Researcher: How does the starting minibinder sit on its target, a DUF4817 domain-containing protein from Araneoidea?

The target sequence is: MSVDETIDRNRRNRGVVRAAVRNVIKSVEAELAKELPDIEVLQDKLNILVERETDLQTLDETINGQIKLVELEREVEHELEYSDSIIRCKGKIRKFIDKHRCSNVDAAVITRQINNTKLPRIVLDKFGGDIKKFHEFWPSFEAAVHDNPSLTRVEKFNYLISLLIGDAARAISG

The starting design is: SKEEVRIELLEESRRLHARDFYDFYRVIRQFDEADQRRLLELVRADPGTIKEVIQAAAAFYPELIQ

The predicted pose of the binder on its target:
Amino acid sequence: MSVDETIDRNRRNRGVVRAAVRNVIKSVEAELAKELPDIEVLQDKLNILVERETDLQTLDETINGQIKLVELEREVEHELEYSDSIIRCKGKIRKFIDKHRCSNVDAAVITRQINNTKLPRIVLDKFGGDIKKFHEFWPSFEAAVHDNPSLTRVEKFNYLISLLIGDAARAISG
Amino acid sequence: SKEEVRIELLEESRRLHARDFYDFYRVIRQFDEADQRRLLELVRADPGTIKEVIQAAAAFYPELIQ
């Protein structure tokens, strides 16, 4: 089987799975619109969505590795549309189930000691594992960048990344 | 061009696990061309940069990878 025939077959297989996903999402929305949605039906549909999501991940990885580089961004955009739709639909189901299980399931009271091991590795590497230097850096960044209403979220992140990854970040003394 | 730089960044990230690949794309598509070009240089010098970008976004600006 030629590479082009394999790509076409994978695209057709993915098309079948994508149609199934759209149908399940529609059926979830229809169930949620009922006067009395059935939790067991929604749980079954959630399980189906998870399985179809795994199927799509495998097919998307295969197809992305086979197609021409110039086609890759457009392909990825369409793949994200399906991924986002599945995530949103799963979120709707879980929100509904949690709401109706509040009286039947203990609220998850997670008393965790918040510790500094949750800091991203990029921060630890930049400051040599010295969390005190990070805490000296952050208020300056927070005041100048993070809390600056003139900057978009993306601009704030670009500044952070430039400081943590770029050469300028190594000049910051803590 | 901006589109060409994004394509190069996607090519550099192809070998990642699917979730990391998509998270990286979600972040980089929001950058302007100058920032994407700078990021491409960093990624080519050290491919580990890709995961560092994803981790920083998840920790400080999680809306960028939602």

Modeller: It has no reliable placement on the target. All structures and outcomes here come from computation, with no measured affinities behind them.

Researcher: What happens in the first round with Y22D/V27N/Q55Y, in binder helices 2 and 4?

Modeller: The set is expected to reduce affinity, so the start stays. Neither version docks convincingly, and no single substitution can be blamed.

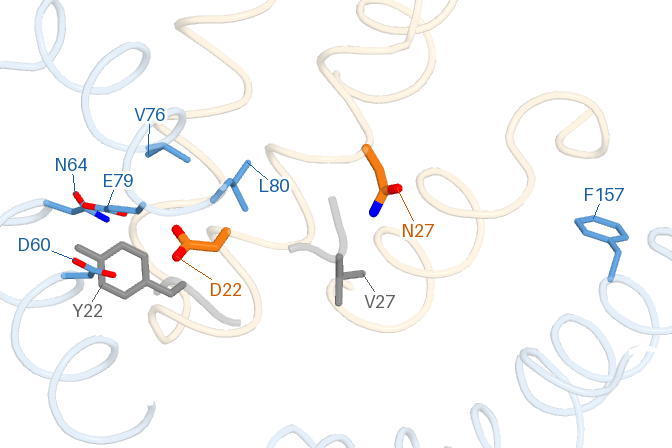
Y22D/V27N with target D60, L80 and F157, showing old side chains in gray, new ones in orange and target residues in blue. Throughout, dashed lines are the polar contacts of just the one model drawn; the text goes by what most predictions agree on, which may be fewer bonds.

Researcher: And E11R, in helix 1?

Modeller: This charge reversal is predicted to be damaging and is dropped. Placement remains uncertain, so contacts cannot explain why.

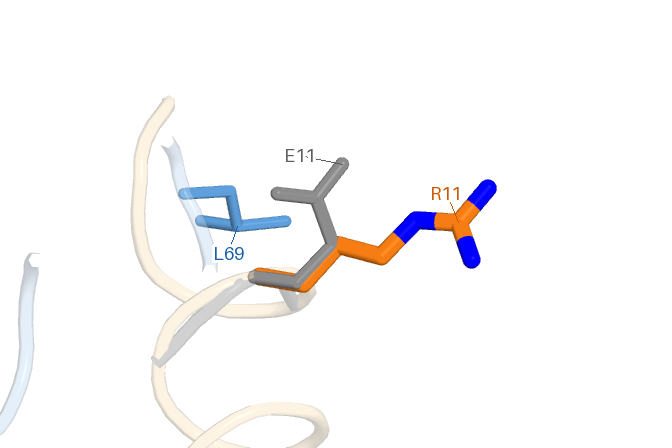
E11R with target L69, the old binder laid onto the new pose.

Researcher: What about F21W, in helix 2?

Modeller: The larger ring is predicted to be tolerated, without gain. There is still no dependable pose, and F21 stays.

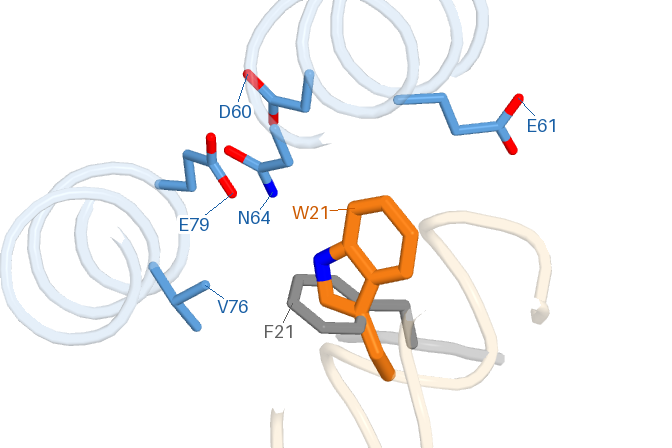
F21W with target N64, V76 and E79.

Researcher: What does I7L do in helix 1?

Modeller: It is expected to enhance affinity greatly, giving the best design so far. The binder now adopts a credible pose, with L7 against target L69. Leucine is as hydrophobic as isoleucine but branches farther from the backbone, which may suit both the helix and this contact.

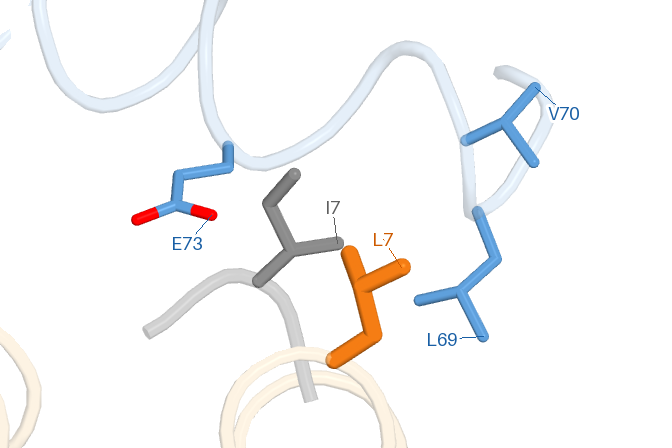
I7L with target L69, V70 and E73.

Researcher: With L7 carried forward, how does F21N fare?

Modeller: It is predicted to be severely damaging and is discarded. F21 rests against target N64, L72 and V76, whereas asparagine only grazes N64 and V76. Binder Y22 also loses its hydrogen bond to target E79. A small polar group probably cannot cover this largely hydrophobic patch.

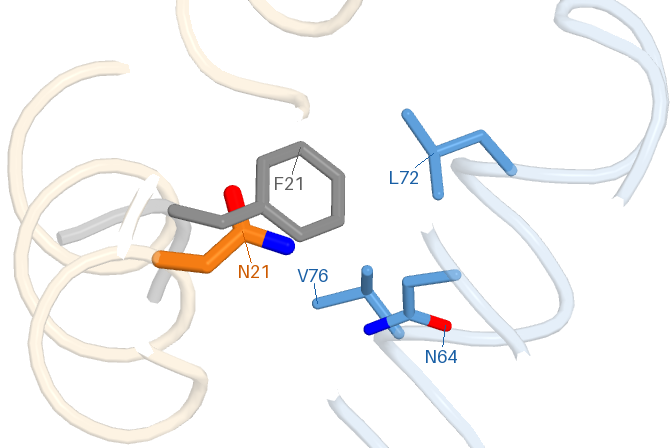
F21N with target N64, L72 and V76.

Researcher: And F31M, in the loop after helix 2?

Modeller: That is predicted to be advantageous and is kept. Phenylalanine lies against target I161, while methionine just brushes target F157 and I161. These lighter contacts do not explain the gain, though a flexible chain may be easier to accommodate.

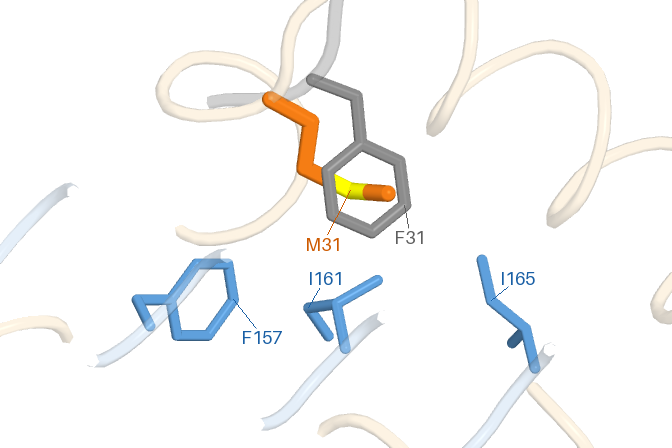
F31M with target F157, I161 and I165.

Researcher: What comes of R29G/Q30I/D35H, across helices 2 and 3?

Modeller: Expected affinity is about unchanged, so none is adopted. G29 gives up a faint contact with target L80. I30 engages target V154, F157 and N158 where glutamine only skimmed the surface, and position 35 extends from target I161 to N158 and S162. Losses elsewhere, including binder E63's salt bridge to target R153, may offset those additions.

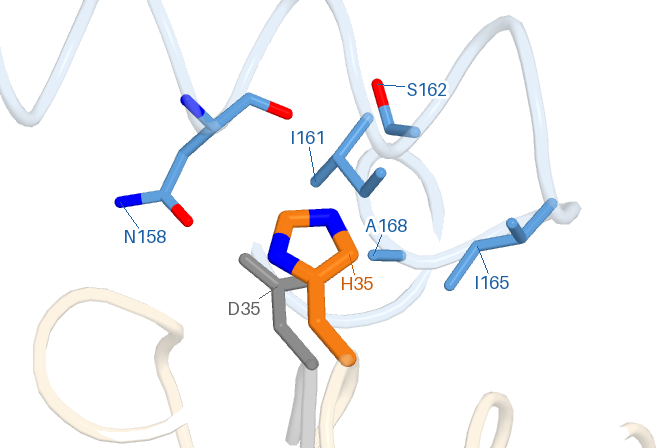
D35H with target N158, I161 and S162.

Researcher: How about R6H/Y22F/Q30M, in helices 1 and 2?

Modeller: Together they are expected to reduce affinity and are set aside. Position 6 trades a salt bridge with target E73 for a hydrogen bond. F22 keeps tyrosine's packing but lacks the hydroxyl that bonds to target D60. These polar losses may outweigh M30's added packing against target V154 and F157.

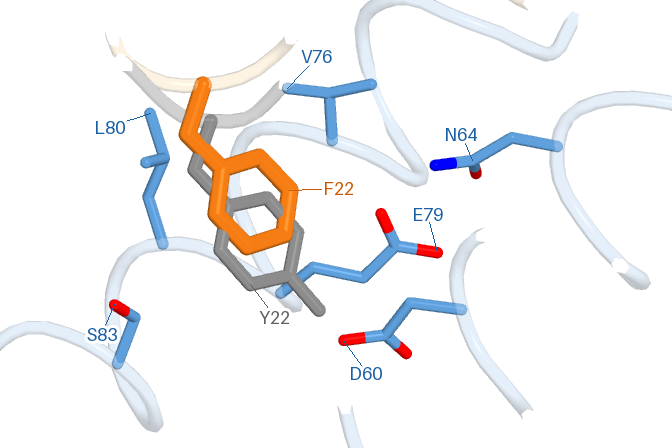
Y22F with target D60, V76, L80 and S83.

Researcher: What does A56I bring to helix 4?

Modeller: It is predicted to be tolerated but no better, so alanine stays. Alanine scarcely reaches target L160 and L164, while isoleucine nestles among target P120, I122, V123, I161 and L164. Other contacts shift, and binder Y61 loses its hydrogen bond to target K156, perhaps cancelling the benefit.

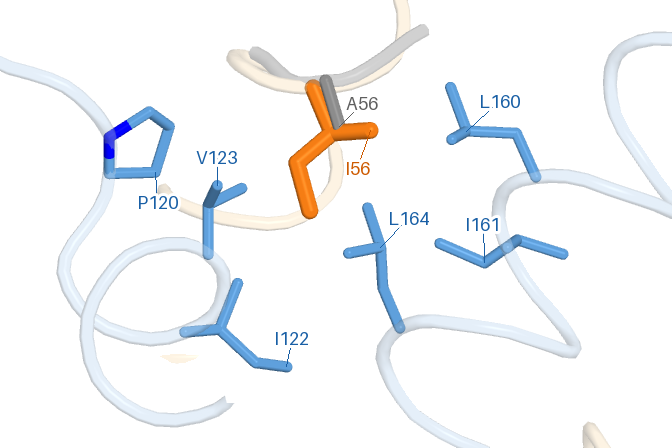
A56I with target P120, I122, V123 and L164.

Researcher: And R14Y, in the loop after helix 1?

Modeller: It is expected to reduce affinity sharply, and R14 remains. Arginine hydrogen-bonds to the backbone of target N64 and I67 and leans on target L72. With tyrosine the binder has no trustworthy placement, suggesting that those bonds anchor it.

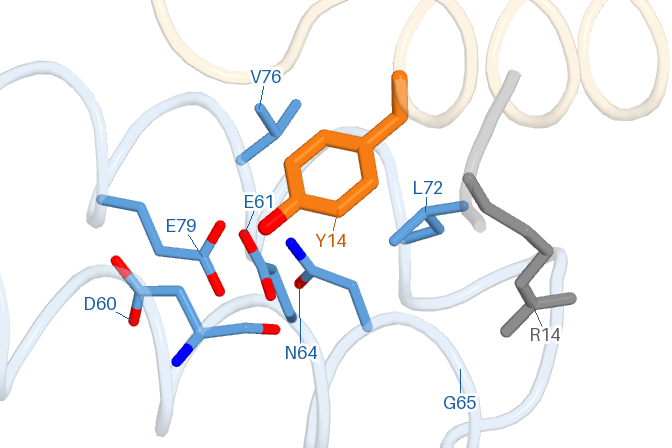
R14Y laid onto the earlier pose, with target N64, G65 and L72.

Researcher: What about L64I, in helix 4?

Modeller: The substitution is predicted to be damaging, so leucine stays. Both isomers contact target F157, but binder Y22 loses packing with target D60 and S83, as does binder R26 with target L80. The altered branching may nudge helix 2 out of place.

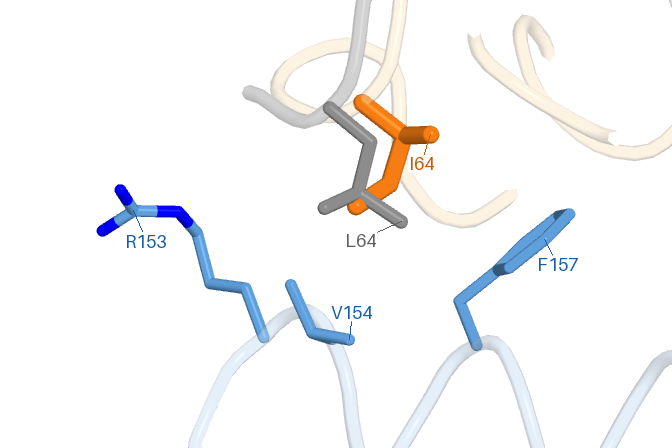
L64I with target R153, V154 and F157.

Researcher: How does the round with A56F/A59P/Y61F, in the same helix, turn out?

Modeller: The trio is expected to enhance affinity and joins L7 and M31 in the best design so far. F56 reaches target I131, F134 and L164, and P59 meets target W138 where alanine had no stable contact. F61 gives up tyrosine's contacts with target K156, F157 and L160, while binder F60 picks up K156. Wider hydrophobic coverage may be the reason, but no substitution can take individual credit.

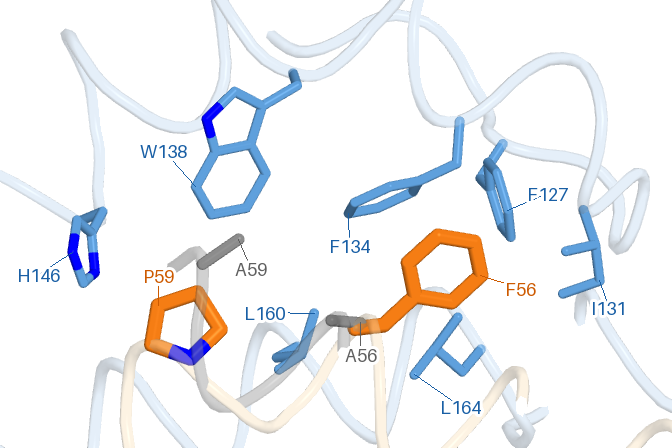
A56F/A59P with target I131, F134, W138 and L164.

Researcher: Back in the first loop, what does R14N do?

Modeller: It is predicted to be highly damaging and is rejected. The pose, with arginine's bonds to the target backbone, gives way to an uncertain placement. Since tyrosine also fares badly, the site probably needs arginine's combination of reach and multiple hydrogen-bond donors.

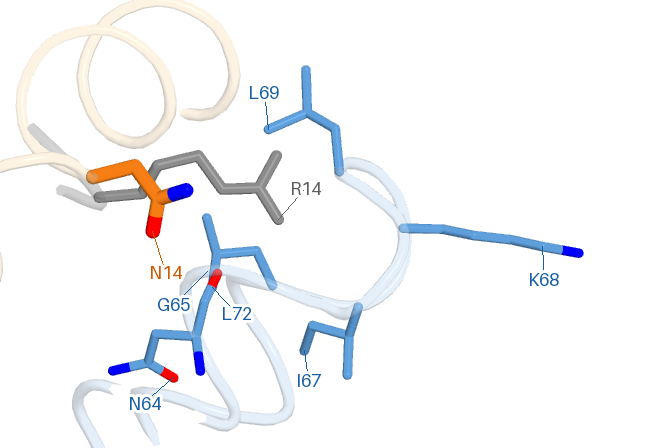
R14N laid onto the earlier pose, with target N64, I67 and L72.

Researcher: And H17S/L42G/F56A, spanning that loop and helices 3 and 4?

Modeller: The combination is predicted to be neutral and is not carried forward. S17 loses histidine's hydrogen bond to target E61, G42 drops light contacts with target L164 and A169, and A56 retains only target L164. The contacts do not explain why this costs so little, but F56 appears dispensable in this setting.

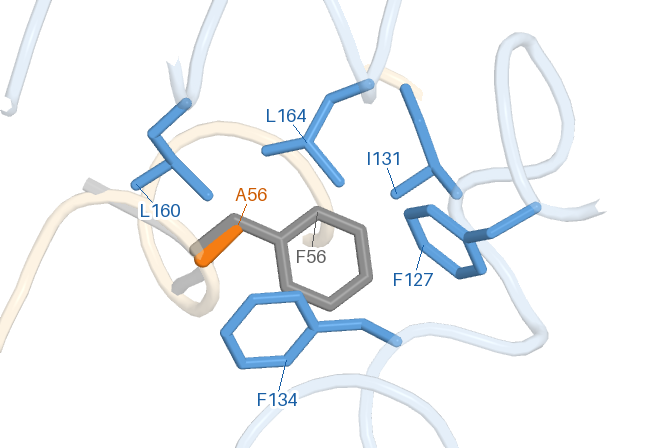
F56A with target I131, F134 and L164.

Researcher: What follows from Y22A/Q30L/F60I, in helices 2 and 4?

Modeller: They are expected to reduce affinity greatly, so none is kept. A22 retains target L80 but loses Q57, S83 and the bond to D60. I60 retains target F157 but loses F141, H146, K156 and L160. Position 30 meets target F157 either way. Removing the two aromatic rings is the likely cause, though their effects are not separated.

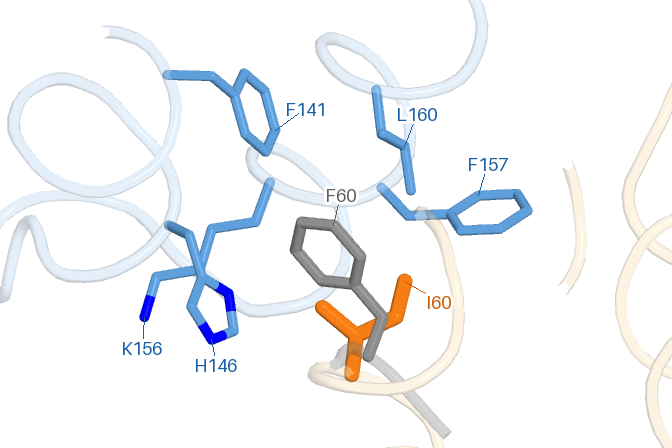
F60I with target F141, H146, K156, F157 and L160.

Researcher: How does E11M fare in helix 1?

Modeller: Methionine is predicted to be very damaging, and glutamate stays. Both lie against target L69, and binder F21's lost contact with target N64 hardly explains so large a drop. Arginine was also unfavorable here, so the negative charge may matter.

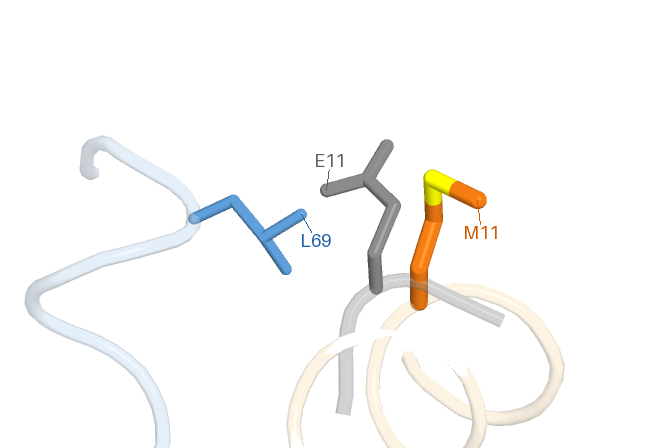
E11M with target L69.

Researcher: What about M31L, in the second loop?

Modeller: Leucine is predicted to be tolerated, with no advantage, so M31 is retained. Both sit against target I161 and I165, suggesting that either nonaromatic hydrophobic chain suits this patch.

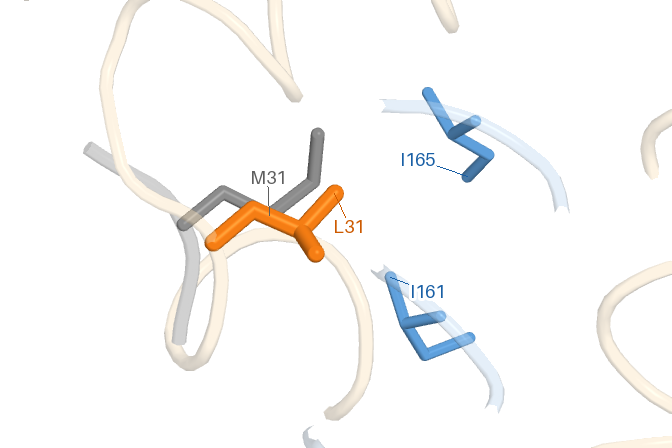
M31L with target I161 and I165.

Researcher: And L42R, in helix 3?

Modeller: It is expected to reduce affinity steeply and is left out. Leucine only grazes target L164 and A169, while arginine bonds to the backbone of target G129 and L164 and touches I165. Meanwhile binder L10 loses target L72, and binder Y22 shifts its packing from target D60 toward V76 and E79. Placing a charge in hydrophobic surroundings may cost more than the new bonds repay.

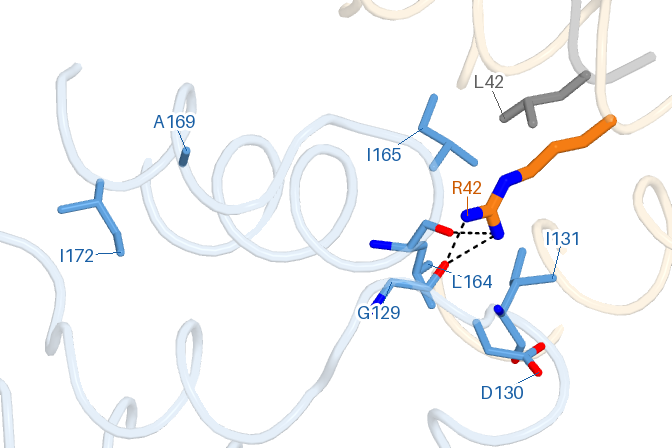
L42R with target G129, L164 and I165.

Researcher: What does L16R do in the first loop?

Modeller: It is predicted to be severely damaging, so L16 stays. Leucine makes only glancing contact with target E61, yet arginine leaves the binder without a reliable pose. That contact cannot account for it; leucine may instead support the loop bearing binder R14.

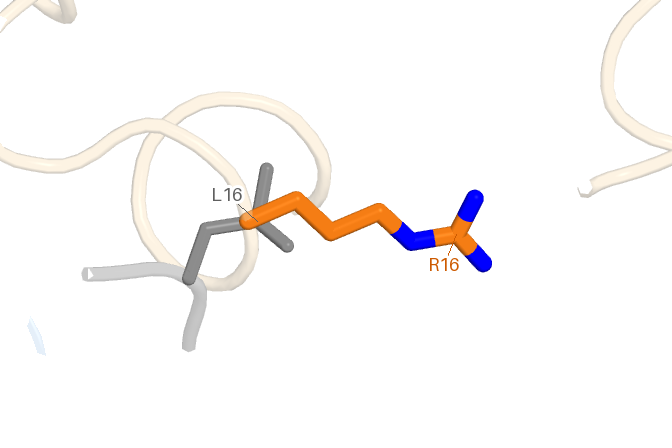
L16R, with the variant laid onto the earlier pose.

Researcher: Which design is best overall?

Modeller: The one carrying I7L/F31M/A56F/A59P/Y61F. Its interface is confidently modelled, and its predicted binding is far better than the start's.

Its sequence is: SKEEVRLELLEESRRLHARDFYDFYRVIRQMDEADQRRLLELVRADPGTIKEVIQFAAPFFPELIQ

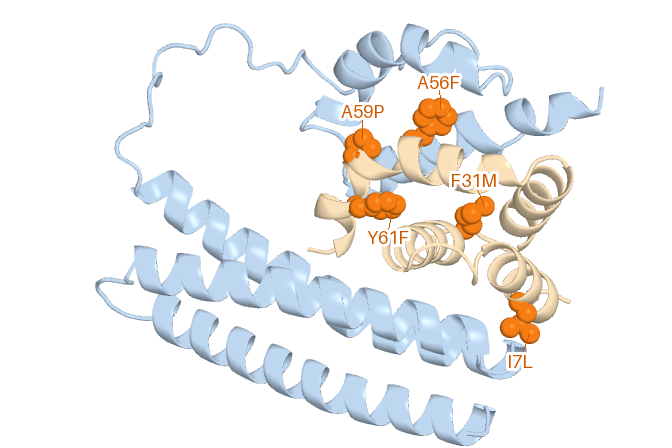
The final complex, with the target pale blue, the binder pale orange and side chains that differ from the start as orange spheres.

Researcher: What does this target want from a binder?

Modeller: Around target N64 to V76, the predictions favor leucine at binder position 7, arginine at 14 to reach the target backbone, and an aromatic ring at 21. They also favor keeping binder E11 and L16, for less evident reasons.

On the evidence of combined substitutions, they favor binder R6 pairing with target E73, binder Y22 bonding to target D60, and binder F60 filling the patch around target F141 and L160. The target's hydrophobic surface suits methionine or leucine at binder position 31, leucine at 64, and binder F56, P59 and F61 as a group, although position 56 accepts several sizes.

The predictions disfavor a small polar residue at 21, isoleucine at 7 or 64, and arginine at 11, 16 or 42. Added contacts alone do not ensure a predicted gain, particularly when existing ones are displaced.